Residue replacements in a minibinder against TniB

Target, the TniB protein from Burkholderiaceae: MKKNNAKAESSKDIRTAFIKFPHIVRILAALDRLYDYQCDNEDPEHIILLGESGVGKSTLVKRYARQHPRIEHDEYTEVPVLYMRIGPKPTRKALAQKSLEMLGDLLWFRGTEPQLTARFIGLLRTCRVRLVIVDEANHLVDGTGKKTLHTAADWFKCVIDDSKISYVFVGIPRVKRLLATNDQLRGRLREVIQIDRFSVANESAELEFRSALKNFKICMGDLPAIDISGATITRLFAFATDGRVRDICKLLARAVELAYAQPDPGLTDKVLAEAFRTVIYSGAPDNRNPFHETFNEMPLVKNDEPFAPEDH

Starting binder: MEDNEETVNAYLFVFYMFLQYFDDSDELWDLFQKYKDLDPDDKEKIEKLKKDFFKWFKKFLKR

Structure prediction before any mutation:
């Protein structure tokens, strides 16, 4: 059967909207490359997508999977992109069970590990899976023993080799241990893509952050608002949100809500200071509130502060 | 007229950012899908985008 490509080719590329944000474009292009790879390949490529909490890695891949949904045909079920989350302390059997459960196998809980694994590989083929996304891959390395790391890595090596489809592992930076414990797995997971927070660390990063804040300002429409894309206030946003899109969205949504609640509606530094204290750092002292005049211009990384380093 | 493309890009960027970080309703996803291929020269559709975004955002704030 021949697809008519003339009509489908003219969909506007969402990546044009992100031209100022090349890391997002790079990730989407990589996912598309892996998704299309099965048409031409004997040795599919695999990637690791790394990023700290709140930078959007999980939701980006979930939305990618949603753009390639499960399709029920008359004679078979198609699952073009399989999205799965790994639970804590996985065994080989637990991994096989979770994989089958997410693929829709009603009997995922029955069988020995080799039987479950063989069934998963078979279902990947009959459901015509193109891409498997493995989220929360940090749990593969949460165990402290090398034996646990080798077991999980060996299972994925087996599945990658036997399924001949592309895999994307998503997690925080310590997922790199998966690579360090298995030479053959290291050879297969050659592409590592890092999602970075917005920052003011250099001129290029600052321009990108200011461009993001300008987009939010444009979306405020007729609401009177200070210019949140100015250089000085962008630095304050970096302190207030650690450059994490989740916290930027939370802060600005609350700030807009408070701005409309004012007797004279408007987004001001006072409104931002209140929003910060409401949704980012409840109970923040004045000198730890980036939008307060007494702010001490120090990162909010102390114990019990919003961006304290994660242990472990 | 030149600002229409910047406006469309800003709204699509913000839709995508909110989709990334909130357990979204199908409503926000449907709005993104509805407008992701918007022609910047279509002023009527741009105004509809702004209205739909504002309507969605007001509901979002009540959560």
């Amino acid at each position: 059967m021949k697809k008519n490509n003339a009509k489908a080719e003219s969909s506007k590329d969402i990546r044009t909207a992100f031209i100022k944000f090349p890391h997002i474009v790079r990730i989407l292009a990589a996912l598309d490359r892996l998704y299309d790879y099965q048409c031409d390949n004997e040795d599919p490529e695999h990637i690791i997508l790394l990023g700290e909490s709140g930078v959007g890695k999980s939701t980006l891949v979930k939305r990618y999977a949603r753009q390639h949904p499960r399709i029920e045909h008359d004679e078979y079920t198609e699952v073009p992109v399989l999205y799965m989350r790994i639970g804590p302390k996985p065994t080989r059997k637990a991994l096989a069970q979770k994989s089958l459960e997410m693929l829709g196998d009603l009997l995922w809980f029955r069988g020995t590990e080799p039987q479950l694994t063989a069934r998963f590989i078979g279902l990947l083929r009959t459901c015509r899976v193109r891409l498997v996304i493995v989220d929360e891959a940090n749990h593969l390395v949460d165990g402290t023993g090398k034996k646990t790391l080798h077991t999980a890595a060996d299972w994925f090596k087996c599945v990658i080799d036997d399924s001949k489809i592309s895999y994307v592992f998503v997690g925080i930076p310590r997922v790199k241990r998966l690579l360090a414990t298995n030479d053959q797995l290291r050879g297969r997971l050659r592409e590592v893509i890092q999602i970075d927070r917005f920052s003011v660390a250099n001129e290029s990063a600052e321009l990108e952050f200011r461009s993001a804040l300008k987009n939010f300002k444009i979306c405020m429409g007729d609401l009177p608002a200070i210019d949140i894309s100015g250089a000085t206030i962008t630095r304050l946003f970096a302190f207030a949100t650690d450059g994490r899109v989740r916290d930027i969205c939370k802060l600005l949504a609350r700030a807009v809500e408070l701005a409309y609640a004012q007797p004279d509606p408007g987004l001001t530094d006072k409104v931002l200071a209140e929003a910060f204290r409401t949704v980012i750092y409840s109970g923040a002292p004045d000198n730890r509130n980036p939008f307060h005049e007494t702010f001490n211009e120090m990162p909010l990384v102390k114990n019990d502060e919003p961006f304290a380093p994660e242990d472990h | 007229m030149e600002d229409n493309e910047e406006t469309v890009n800003a709204y699509l960027f913000v839709f995508y950012m909110f989709l990334q970080y909130f357990d979204d309703s199908d409503e926000l996803w449907d709005l993104f899908q509805k407008y992701k291929d918007l022609d910047p020269d279509d002023k009527e559709k741009i105004e509809k985008l702004k209205k739909d975004f504002f309507k969605w955002f007001k509901k979002f704030l009540k959560r």

All structures and binding effects described here were computed rather than measured.

(1) Predicted engagement of the target by the E6K/F18L variant waned relative to the starting design, the first incumbent. In binder helix 1, K6 lost the salt bridge to target K214, while L18 only grazed target C249, where phenylalanine had rested against C249 and A253. Charge repulsion and reduced bulk may both have contributed.

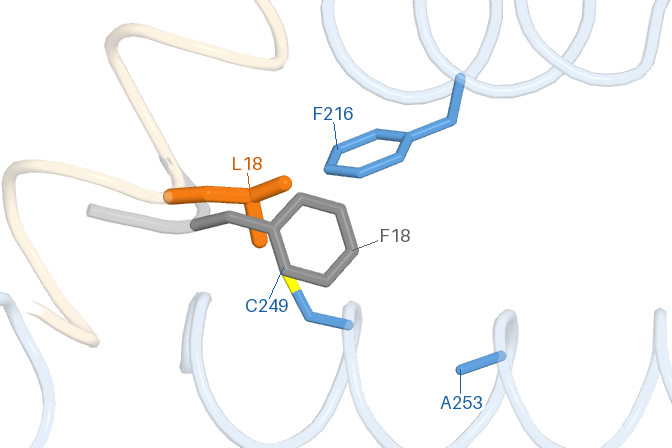
F18L near target F216, C249 and A253, with the old side chain gray, the new one orange and target residues blue. Throughout, dashed lines are the polar contacts of just the one model drawn; the text follows the consensus of the predictions, so the two can differ.

(2) Upon M17Y/F22E, the complex was predicted to form less readily. In helix 1, Y17 kept methionine's contact with target V245 but lost F216, and E22 gave up glancing contacts with target R63 and C249. A rigid, polar-tipped ring may have suited the nonpolar surface around position 17 poorly.

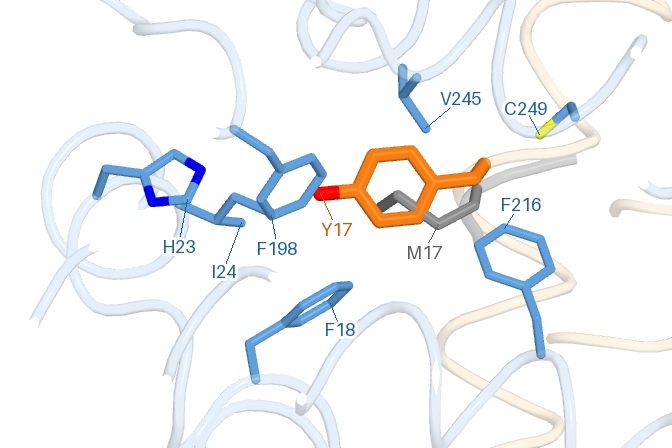
M17Y among target F198, F216, V245 and C249.

(3) The binder received L19F/Y21F/F53H/L61D, and the predicted outcome for binding was a steep decline. The variant could not be placed reliably, so its contacts were unknown. Possible costs included removing the Y21 hydroxyl, beside the backbone of target V55 and G56, and introducing an acid where L61 had met target A253 and E257.

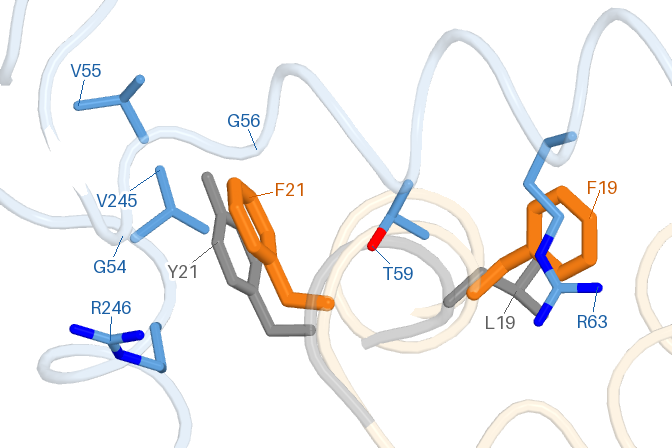
Y21F and L19F superimposed on the incumbent's pose, near target V55, G56, R63 and R246.

(4) Modelled engagement by the E6H/T7R/D26Y/F53K variant fell sharply, and no dependable arrangement emerged. The replacements removed the acids paired with target K214 and R66 and put positive charges at positions that had touched target I218 and C219. Any of these could have been responsible.

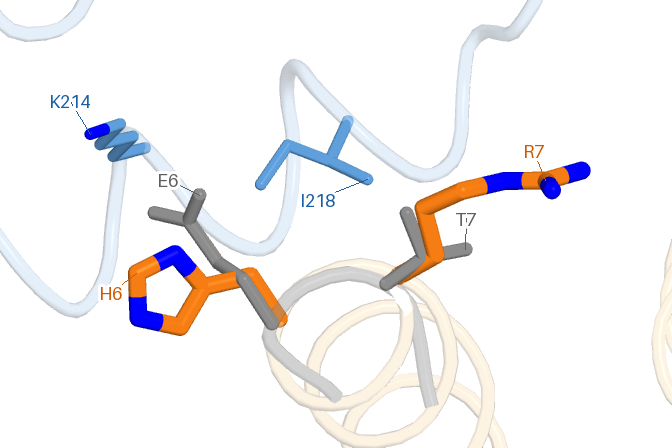
E6H and T7R superimposed on the incumbent's pose, beside target K214 and I218.

(5) Upon M17F/L19M, the complex was expected to form less readily. F17 retained target F216 and V245 and added F21, F198 and C249, while M19 lay against target R63 as leucine had. Although binder F13 lost target F18, the contacts offered no clear explanation: touching more residues did not ensure a better fit.

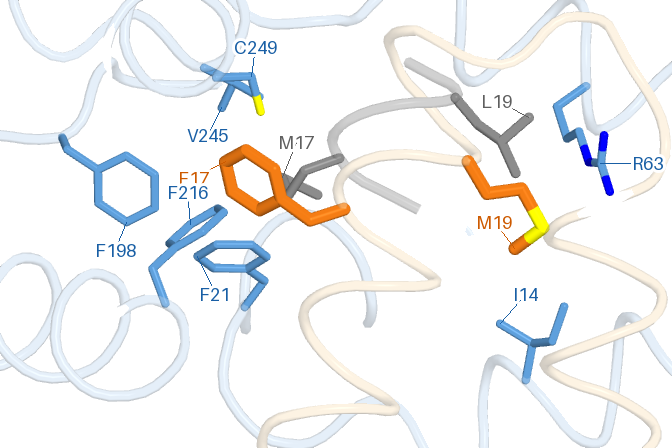
M17F and L19M with target F21, R63, F198, F216 and V245.

(6) The replacements Y16M/F54H/L61I were made, and predicted binding improved, giving a new incumbent. The binder shifted, with position 16 moving from target F18 to I24 and M17 reaching target F198. In helix 3, H54 exchanged contact with target Y260 for a hydrogen bond to the backbone of target C219, which a phenylalanine side chain cannot make. I61 preserved contact with target A253 and E257. The individual contributions were not separable.

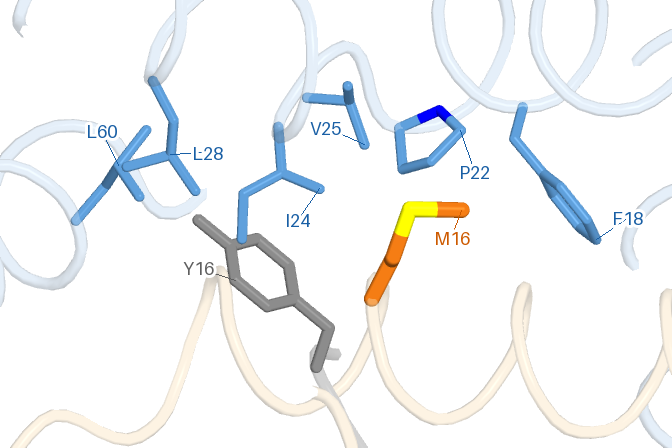
Y16M near target F18, I24 and L60.

(7) Computed engagement by the Q20A/K36E variant intensified, and both replacements were carried forward. The binder moved again. Where Q20 had lain against target I24 and V245, the smaller A20 hydrogen-bonded through its backbone to target T59. Loop position 36, previously without a lasting partner, gained a salt bridge to target R63 and a hydrogen bond to Q67. An acid plausibly suited this arginine-bearing target helix better than lysine.

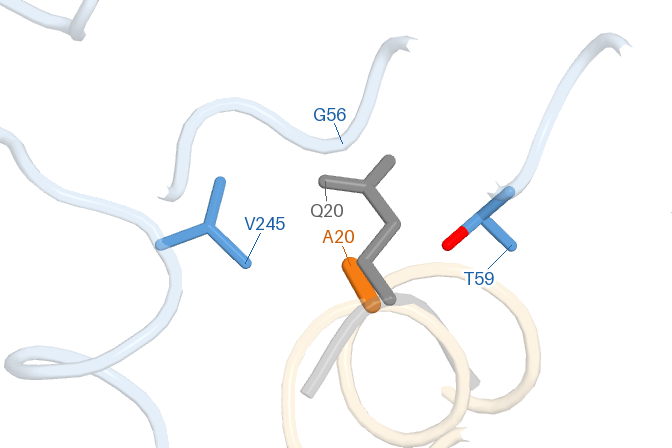
Q20A near target G56, T59 and V245, with the earlier binder superimposed on the new pose.

(8) Upon F18Y/Q33E/D37G/K58F, the modelled complex formed more readily, and this variant became the incumbent. Y18 kept the ring contacts with target F216 and C249 and added a hydrogen bond to the latter's backbone. In helix 2, E33 turned a marginal contact with target R66 into a salt bridge, although binder D30 lost its own. F58 met target Y260, where lysine had made no stable contact, and G37 relinquished faint contacts with target S11 and K12. The benefit may have been shared among several replacements.

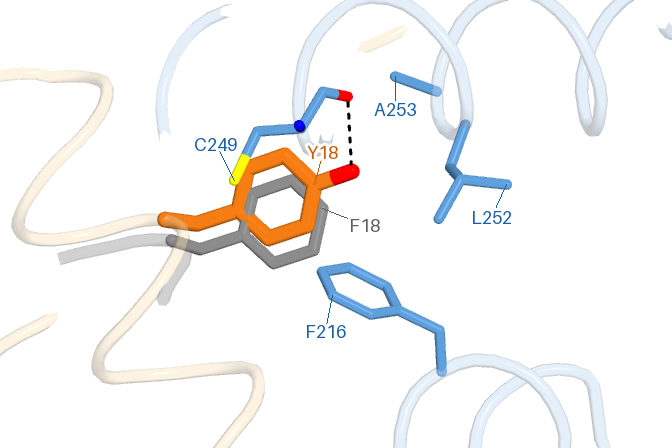
F18Y beside target F216, C249, L252 and A253.

(9) The next change was E5Q/M17Q, and the computed outcome for binding was a decline. Position 5 had no persistent partner before or after. Q17 held target F216 and V245 but lost F198, I248 and C249, suggesting that a polar amide was a poor substitute for methionine in this hydrophobic pocket.

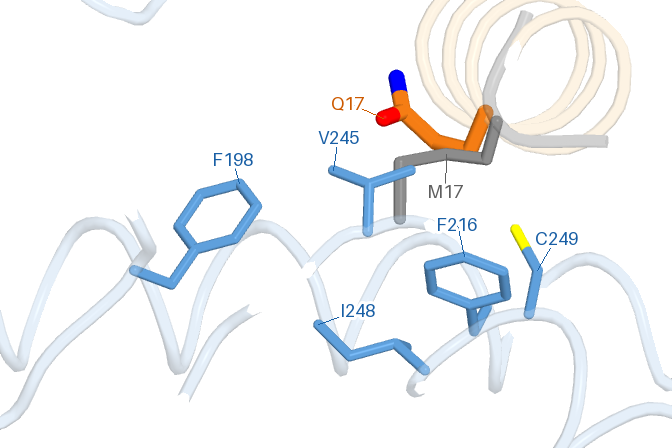
M17Q among target F198, F216, V245, I248 and C249.

(10) Predicted engagement by the S25D/F32Y variant persisted essentially unchanged, and the incumbent was kept. Loop position 25 remained unengaged. Y32 leaned on target R63 as phenylalanine had and added a hydrogen bond to it, while binder F53 lost target C219.

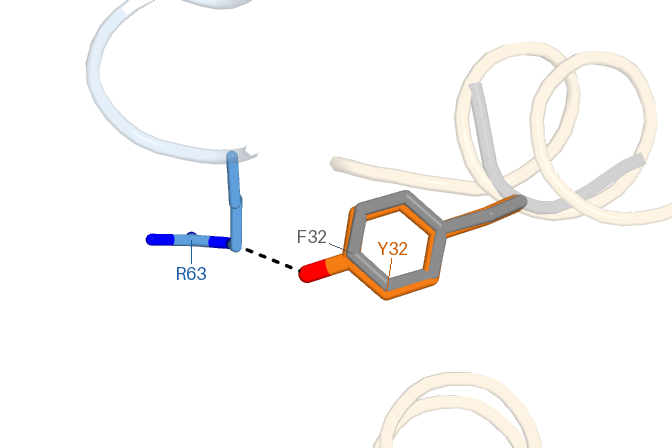
F32Y beside target R63.

(11) Upon Y18D/E36P, the complex was predicted to form far less readily. No trustworthy placement was obtained. Aspartate substituted a charge for the ring that had covered target F216 and C249, and proline removed the acid paired with target R63 and Q67. Either loss, or a stiffened loop, could have mattered.

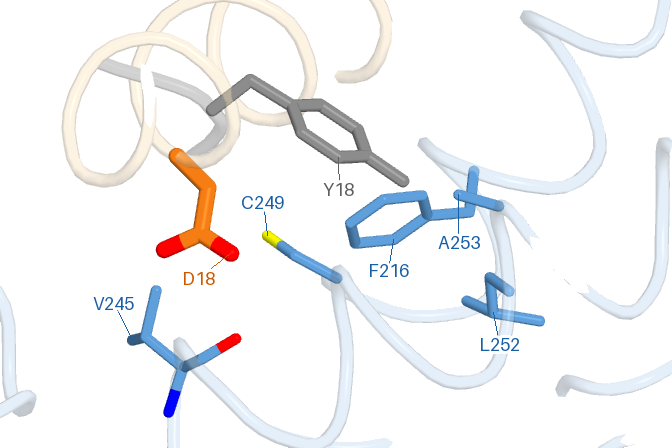
Y18D superimposed on the incumbent's pose, near target F216, C249 and L252.

(12) The binder was given F32Y/K43D, with no appreciable change in expected binding, and neither replacement was retained. Position 43 in helix 3 had no regular target contact with either charge. Y32 again added a hydrogen bond to target R63, which perhaps only compensated for bonds to water given up in forming it.

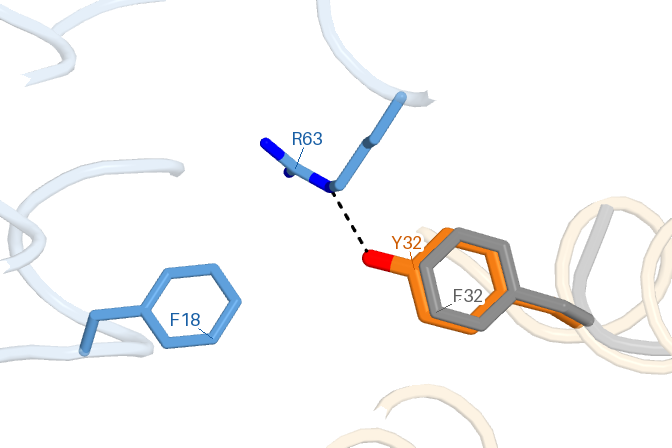
F32Y with target F18 and R63.

(13) Modelled engagement by the T7M/L19F/F60N variant waned greatly. M7 touched target I218 as threonine had, and F19 made fuller contact with target T59 than leucine, but N60 lost target A253. Binder M17 also lost target C249, and binder Y18 its hydrogen bond to that residue. Disturbance of this central patch may have caused the decline, though no single replacement could be blamed.

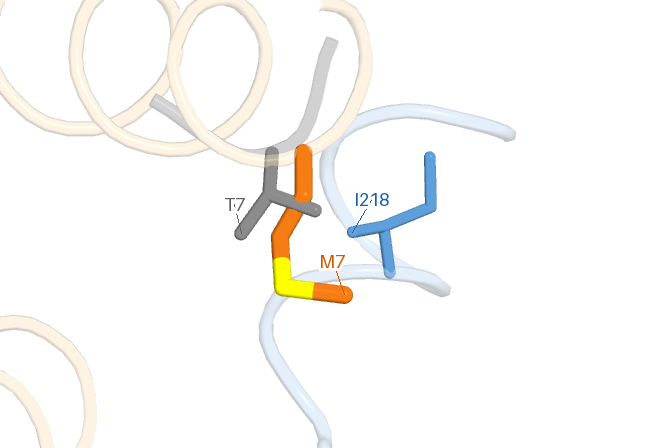
T7M beside target I218.

(14) Upon A20E/F58H, the complex was computed to form about as readily, and the incumbent stood. Whereas alanine had simply touched target T59, E20 made hydrogen bonds to target G56 and T59 and a salt bridge to R246. H58 retained target Y260. These gains may have been offset elsewhere, since binder M17 lost target F198 and C249, and binder E6 its salt bridge to target K20.

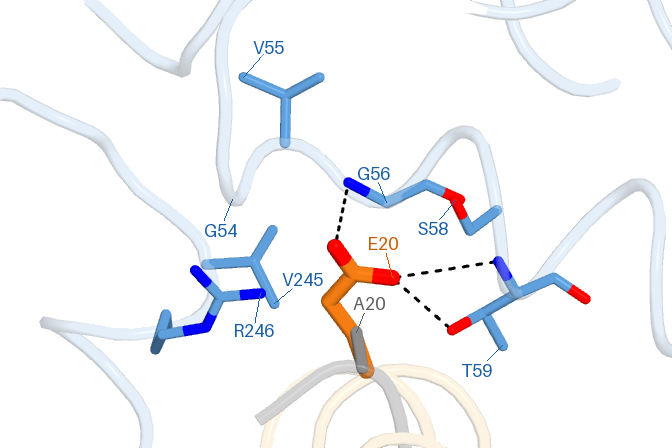
A20E near target G56, T59, V245 and R246.

The best design overall was variant 8, which had accumulated Y16M/F18Y/Q20A/Q33E/K36E/D37G/F54H/K58F/L61I and was predicted to bind far better than the starting design.

Final binder: MEDNEETVNAYLFVFMMYLAYFDDSDELWDLFEKYEGLDPDDKEKIEKLKKDFHKWFFKFIKR

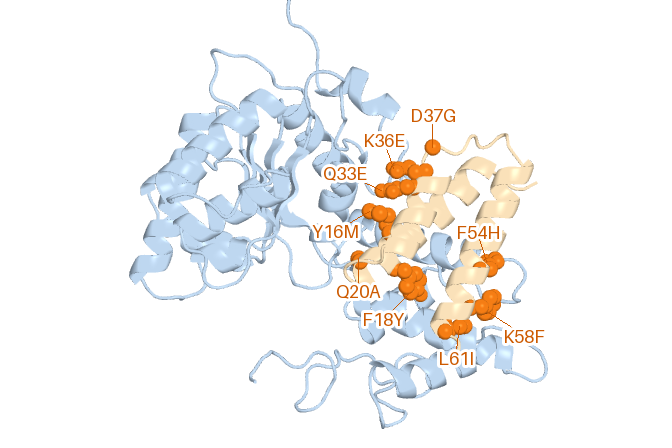
The final complex, with the target pale blue, the binder pale orange and side chains differing from the start as orange spheres.

Overall, the predictions favored a largely hydrophobic face on binder helix 1, with F13, V14, M17 and Y18 covering the target surface around F21, F216, V245 and C249. Flexible, nonpolar methionine at 17 and an aromatic ring at 18 appeared to fit best. They also favored acids at binder positions 6, 33 and 36, opposite target K214, R66 and R63, respectively. The preferred helix 3 carried a hydrogen-bonding residue at 54 and nonpolar side chains at 53, 57, 58, 60 and 61, along target C219, A253, V256 and Y260. Because replacements always came in groups, these preferences remained inferences. The predictions argued against rings or an amide at 17, a smaller or charged residue at 18, phenylalanine at 19, removal of the paired acids, and charges on the nonpolar face of helix 3. Extra polar contacts at 20 or 32 brought no evident gain.